Substitutions in a nanobody designed against an Enterococcus DUF4428 protein

The target is a DUF4428 domain-containing protein from Enterococcus.

Target sequence: MKSMCELCDLNPGKIITFDNHSICKHCAEHLELKPKEIKDRTMESIIKRQEEIIKKDQAMQAKGNLCYLCEEETGKYFTSDFYRVGKSCLKKLKVSTWSVDKKSFADLQQIQELINKQSEIAKANEKNAEVYGNLCALCQDNKGKYLTSDNYQICKKCAGQLGVQGQGYTQTWTLKDLRNVQEDNRLFNPTTTIAGSIEFDEPEKKFRLVGSSKILPVSIIADYKILEKKIPISQKKTYLMIALVVSIF

Starting nanobody, numbered sequentially rather than by an antibody scheme: QVQLQESGGGLVQAGGSLRLSCAASGTTFRINPMGWYRQAPGKERELVAGILVIGITRYADSVKGRFTISRDNAKNTVYLQMNSLKPEDTAVYYCAVYAFSGDNYDIRERYWGQGTQVTVSS

Predicted starting complex, target first:
Amino acid sequence: MKSMCELCDLNPGKIITFDNHSICKHCAEHLELKPKEIKDRTMESIIKRQEEIIKKDQAMQAKGNLCYLCEEETGKYFTSDFYRVGKSCLKKLKVSTWSVDKKSFADLQQIQELINKQSEIAKANEKNAEVYGNLCALCQDNKGKYLTSDNYQICKKCAGQLGVQGQGYTQTWTLKDLRNVQEDNRLFNPTTTIAGSIEFDEPEKKFRLVGSSKILPVSIIADYKILEKKIPISQKKTYLMIALVVSIF
Amino acid sequence: QVQLQESGGGLVQAGGSLRLSCAASGTTFRINPMGWYRQAPGKERELVAGILVIGITRYADSVKGRFTISRDNAKNTVYLQMNSLKPEDTAVYYCAVYAFSGDNYDIRERYWGQGTQVTVSS
Repeated sequence: MKSMCELCDLNPGKIITFDNHSICKHCAEHLELKPKEIKDRTMESIIKRQEEIIKKDQAMQAKGNLCYLCEEETGKYFTSDFYRVGKSCLKKLKVSTWSVDKKSFADLQQIQELINKQSEIAKANEKNAEVYGNLCALCQDNKGKYLTSDNYQICKKCAGQLGVQGQGYTQTWTLKDLRNVQEDNRLFNPTTTIAGSIEFDEPEKKFRLVGSSKILPVSIIADYKILEKKIPISQKKTYLMIALVVSIF
Repeated sequence: QVQLQESGGGLVQAGGSLRLSCAASGTTFRINPMGWYRQAPGKERELVAGILVIGITRYADSVKGRFTISRDNAKNTVYLQMNSLKPEDTAVYYCAVYAFSGDNYDIRERYWGQGTQVTVSS
């Protein structure tokens, strides 16, 4: 049975504490606690957390109404839930002063986390460029054309050989994953070819389509429905043909 | 739909007091957080005072010490007591609330009142 939040008495309490008290999502956000943290706490611990947050807020007001993001500059602007934020922090987040009152404080924290991740990716890209320059990270012979999910450059030739030609396809793989596929292709030793279209490595119980870099265990043929979403629509007829042929053998 | 009814505005001499009220209705869920904003001609709308469910109140620097925000949860009403009024406080005052909806109360919508004029003469 859903009951009202025991902190605010204003919203349904959908998060249940360790000792079976109800807390709403919005009180959890203002306490700076995730739902998992609420579930591991007693109500007494939550009340103590509320007291801590109130004391923090009073201290920040006494220090000149500081921005809650940096705790250094004055917060002249307010989020939709009335947290103070400073103009410099809004500029760093690329949030206009006109739109900040439409965003909660949690929304701003999420934007900050994304920017921090992008900065870490940018640093990794600079480090990768020192190692490979503009060359493909796989072959180191050709100019890079596509970026992996971890921002290594892959040339058109290597992307084609690995079946990931196109930025959208290459971007779904890390460099490590592509190296693993490349190594699997090097180790694949076909012993049987059926209809000129399907190569089997019988000792390893794996197969691939001729011209494809994707090596698959023969066991997936029985589970074709599970893998259907990983196979491009243009190739589903070919994989259905493979399933039929292998079921005969 | 959430409907907000503001009252209590008007004309007052500098140094006087007014009390604004904002009653929320037309909803099956309670309203939170609640606040007062104001907009003078040619200026951006600004927060005057806000109140959070965990007992925190916040004020614009220009009104701190003169204005007090409070709420009556049973009536779903928020109040703004305005003391020591100055001509600079002249503006249209808007009540604003967040309403939370959806099966998990995770859809957030901001609702505004129609506004009430406060005019402080010198």

All structures and effects described here are unverified predictions from a structural model.

The first candidate changes binder R to L at position 58 (CDR2) and Y to I at position 105 (CDR3). R58 forms a salt bridge with target D57, hydrogen-bonds to Y68 and the F82 backbone, and packs against Y68, F82 and Y83. Y105 lies against target P12 and K14, with a backbone hydrogen bond to H26. The variant likely binds far more loosely than the starting design, which remains the working design. No reliable complex emerges. Leucine cannot reproduce arginine's polar bonds, a plausible but unisolated cause.

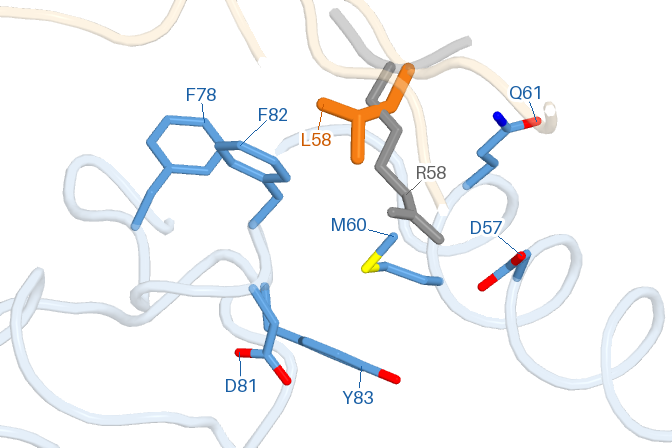
R to L at binder position 58 near target D57, F82 and Y83, with the old side chain gray, the new one orange and target residues blue. Only one of the repeated predictions is pictured each time, with dashes for its possible hydrogen bonds; the description keeps to bonds found in a majority of the models.

The next candidate substitutes R to S at position 30 (CDR1) and R to F at position 110 (CDR3). R30 touches target L10 and hydrogen-bonds to the D9 backbone, while R110 bonds to the backbones of S80 and D101. Predicted engagement of the target wanes sharply, and the pair is dropped. The model again finds no dependable placement, perhaps because neither replacement offers arginine's long polar reach.

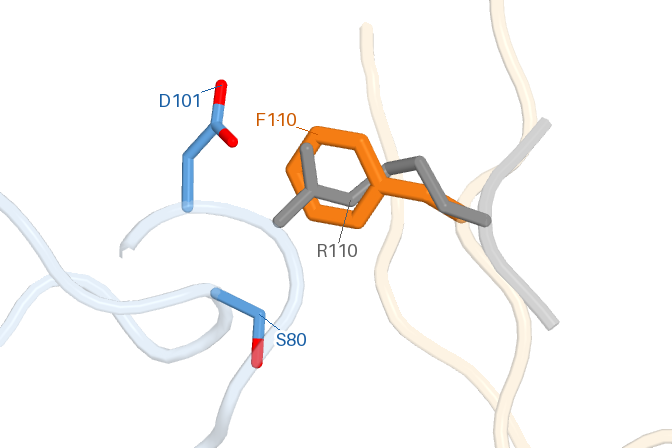
R to F at position 110, with target S80 and D101.

Another candidate changes CDR3, with A to V at position 96 and N to D at position 104. A96 has no stable target contact, and N104 hydrogen-bonds to target K14. The substitutions are predicted to make the nanobody bind better, and both enter the working design. V96 reaches target F82, while D104 forms a salt bridge with K14 and a backbone hydrogen bond to K25. Added nonpolar contact and charge pairing may each contribute.

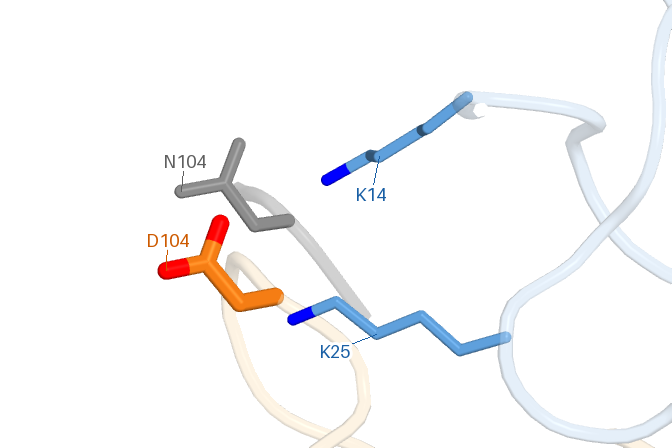
N to D at position 104, with target K14 and K25.

V to I at position 53 (CDR2) is then paired with Y to M at position 105. Here V53 touches target C8, and Y105 touches P12. This binder is likely much looser than the working design and is discarded. I53 extends to target L10 and C27, but M105 finds no lasting contact, and binder D103 and D104 lose their bonds to K14. Disturbance of CDR3 in this background may outweigh the added packing.

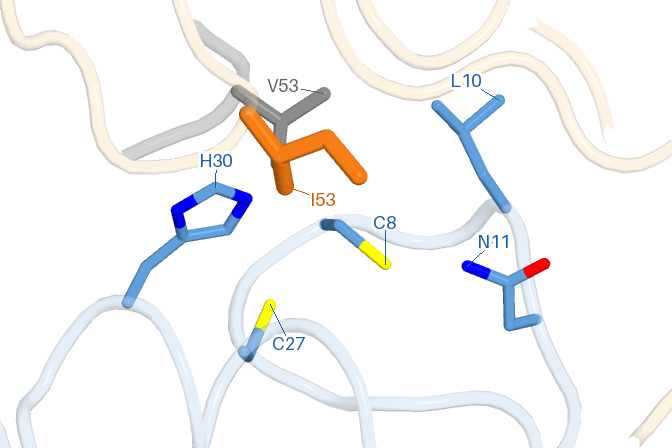
V to I at position 53, with target C8, L10 and C27.

The following candidate carries P to S at position 33 (CDR1) and R to L at position 110. P33 rests against target S80, D81 and F82, and R110 now forms a salt bridge with D101. Modelled engagement falls steeply, so neither is kept. S33 loses contact with S80, and L110 only grazes S80 and D101. Removing the salt bridge probably costs something, although its effect is not separated.

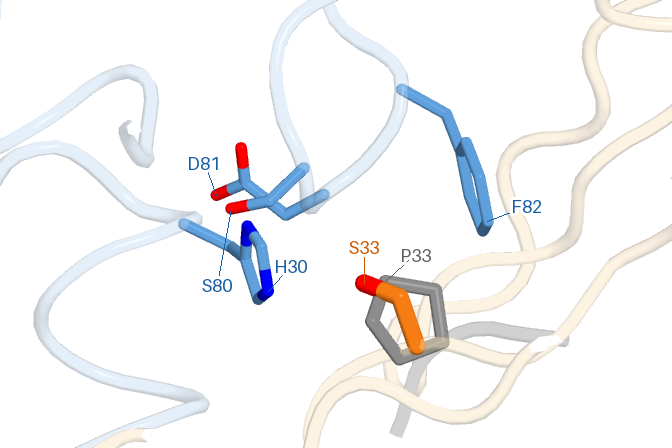
P to S at position 33, with target S80, D81 and F82.

G to S at position 50 (CDR2) is tested alone, where glycine just brushes target F82. It is expected to make the nanobody bind worse and is set aside. S50 and binder Y37 gain packing against F82, but R58 loses it, suggesting that the serine disturbs an existing arrangement around this ring.

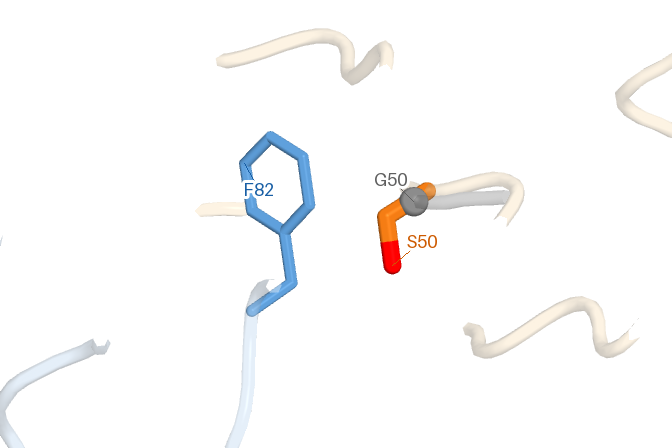
G to S at position 50, with target F82.

The next substitution is I to V at position 54 (CDR2). Binder I54 packs against target C27, H30 and Q50, with a backbone hydrogen bond to Q50. The variant is likely far looser than the working design, which keeps isoleucine. V54 preserves the hydrogen bond but loses the packing, so the shorter side chain apparently underfills the site.

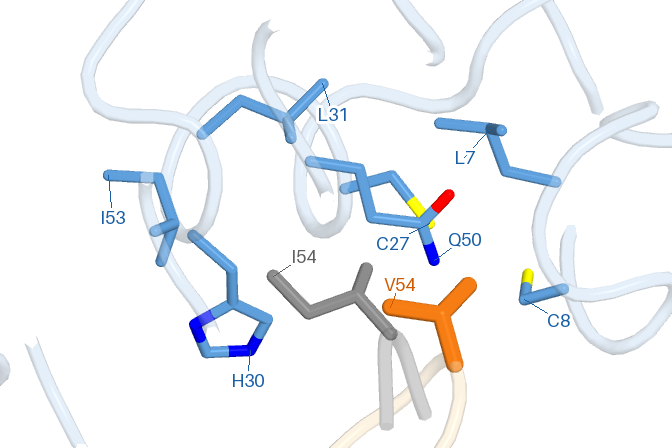
I to V at position 54, with target C27, H30 and Q50.

A further candidate combines G to A at position 35 (CDR1) with I to Y at position 51 (CDR2). Both original residues make only marginal contact with target F82. Computed engagement wanes markedly, and both are rejected. No trustworthy complex is available to explain this, although added bulk could strain the nanobody's fold.

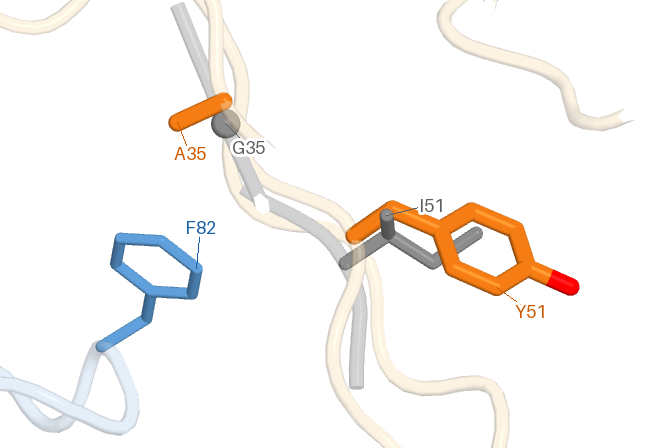
G to A at position 35 and I to Y at position 51, with target F82.

P to D at position 33 is next combined with Y to M at position 105. P33 contacts target S80, D81 and F82, and Y105 contacts P12. The pair is predicted to improve binding and joins the working design. D33 hydrogen-bonds to target H26 and H30, despite lying near the like-charged D81. M105 now packs against N11, C24, K25 and H26, and binder R30 and N32 gain hydrogen bonds to N11. Since M105 lacked stable contacts earlier, its fit appears to depend on the accompanying substitution.

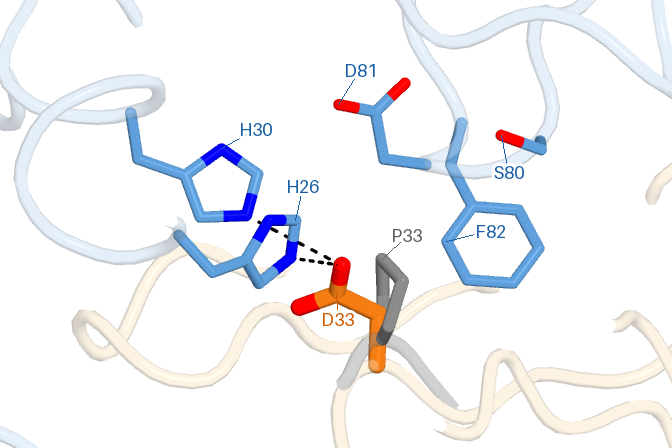
P to D at position 33, with target H26, H30 and D81.

The next candidate alters CDR1, with N to S at position 32 and G to Y at position 35. N32 hydrogen-bonds to target N11 and touches H26, while G35 skims F82. This binder is likely much looser than the working design and is not retained. S32 bonds to H26 instead, and R30 also loses N11. Y35 packs against target D81 and F82, while D33 loses contact with F82. Either the lost N11 bonds or crowding by tyrosine could be responsible.

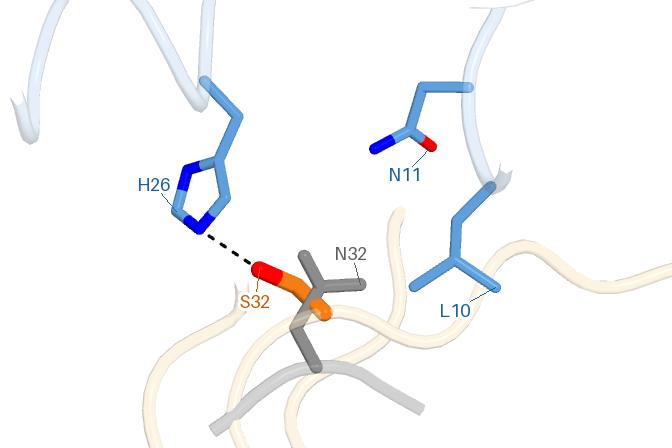
N to S at position 32, with target N11 and H26.

T to F at position 57 (CDR2) is tested with F to Y at position 100 (CDR3). T57 makes a backbone hydrogen bond to target Q61, and F100 packs against H26. Predicted engagement wanes, and the working design stands. Both contacts persist and Y100 adds a hydrogen bond to H26, but D33 loses F82 and binder I56 loses target I54. The contacts do not clearly explain the decline.

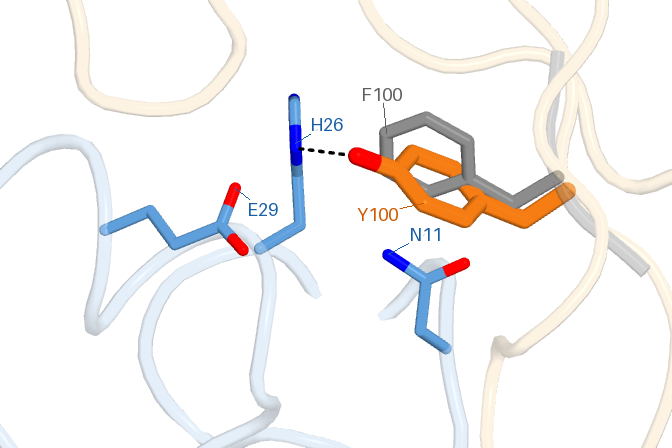
F to Y at position 100, with target N11, H26 and E29.

N to D at position 32 follows, replacing the amide that bonds to target N11 and touches H26. It is expected to make the nanobody bind far worse, so asparagine stays. D32 hydrogen-bonds to H26, while D33 loses that histidine and R30 loses N11. As with serine, the N11 bonds disappear, suggesting that asparagine organizes this loop, possibly through a hydrogen-bond donor that aspartate lacks.

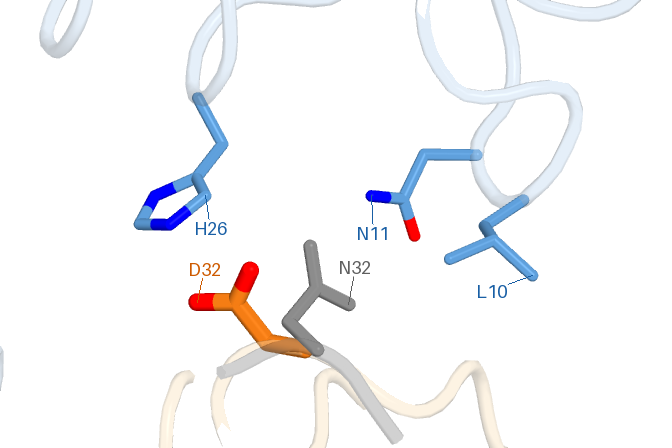
N to D at position 32, with target N11 and H26.

Another candidate carries R to I at position 30 and D to S at position 103 (CDR3). R30 bonds to target N11 and touches P12, and D103 forms a salt bridge with K2. The variant is likely looser than the working design and is dropped. I30 packs against L10 and N11, S103 makes a backbone hydrogen bond to K14, and binder N32 and D33 lose H26. The new contacts apparently do not compensate for the lost polar ones.

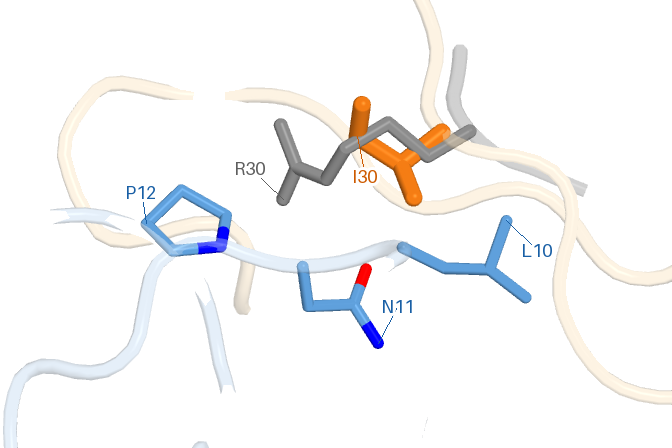
R to I at position 30, with target L10, N11 and P12.

V to I at position 53 returns on its own, with valine now touching target C8 and L10. Modelled engagement intensifies, and the substitution is adopted. I53 keeps both contacts and adds H26, C27 and H30, probably filling this site more completely, although R58 stops packing against F82. Its earlier poor showing therefore seems to reflect its partner substitution or background.

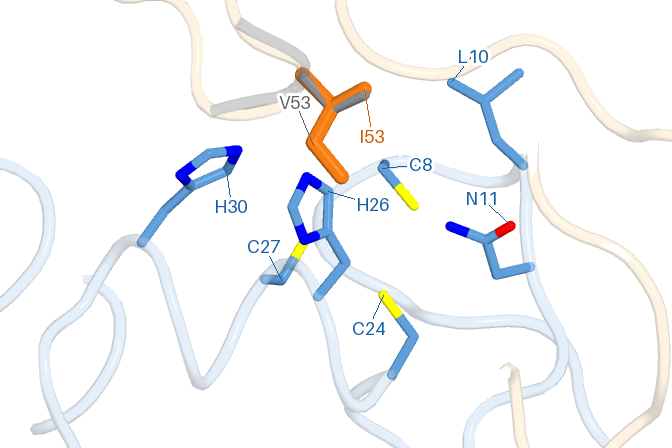
V to I at position 53, with target C8, L10, H26, C27 and H30.

G to S at position 50 is then revisited with T to I at position 57. G50 lightly contacts target F82, and T57 bonds through its backbone to Q61. The pair is predicted to make the nanobody bind better, and both are kept. S50 packs against F82, and I57 retains the backbone bond. Serine may be acceptable now because R58 has already given up its F82 packing, but I57 could equally account for the gain.

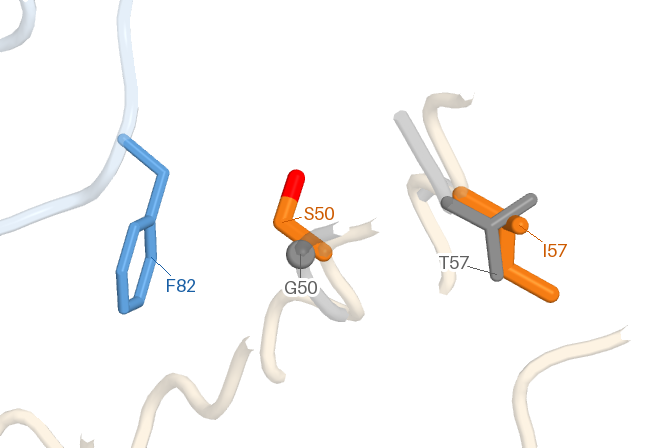
G to S at position 50 and T to I at position 57, with target F82.

This working design is the best overall, with a confidently modelled interface and predicted binding far better than at the start. It carries D33, S50, I53, I57, V96, D104 and M105.

Final sequence: QVQLQESGGGLVQAGGSLRLSCAASGTTFRINDMGWYRQAPGKERELVASILIIGIIRYADSVKGRFTISRDNAKNTVYLQMNSLKPEDTAVYYCVVYAFSGDDMDIRERYWGQGTQVTVSS

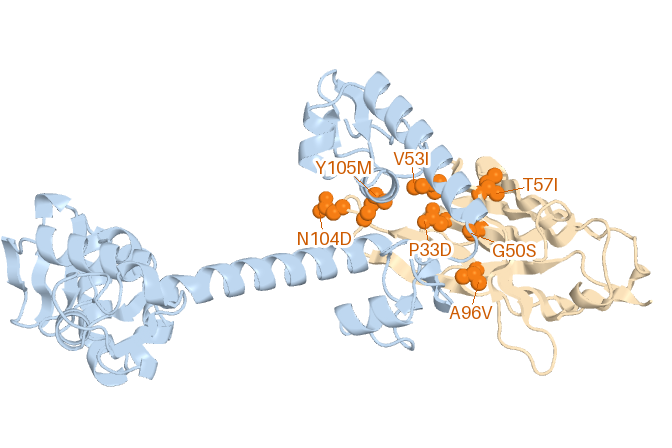
The final complex, with the target pale blue, the binder pale orange and side chains that differ from the start as orange spheres.

The predictions favor isoleucine at binder positions 53 and 54, filling the surface around target C8, C27 and H30, and asparagine at 32, bonding to target N11. These preferences rest on single substitutions. Target F82 is surrounded by binder Y37, L47, S50, L52 and V96, where modest additions can fit, depending on their neighbors.

Paired substitutions give less certain support to aspartate at 33 facing the target's histidines, methionine at 105 against target C24 to H26, and acidic residues at 103 and 104 facing target K2 and K14. They also favor keeping arginine at 30, 58 and 110, with R58 paired to target D57. The model argues against shortening position 54, placing serine or aspartate at 32, and enlarging 35 or 51, although those enlargements are never tested alone. It also cautions against counting a new contact as a gain when neighboring residues lose theirs.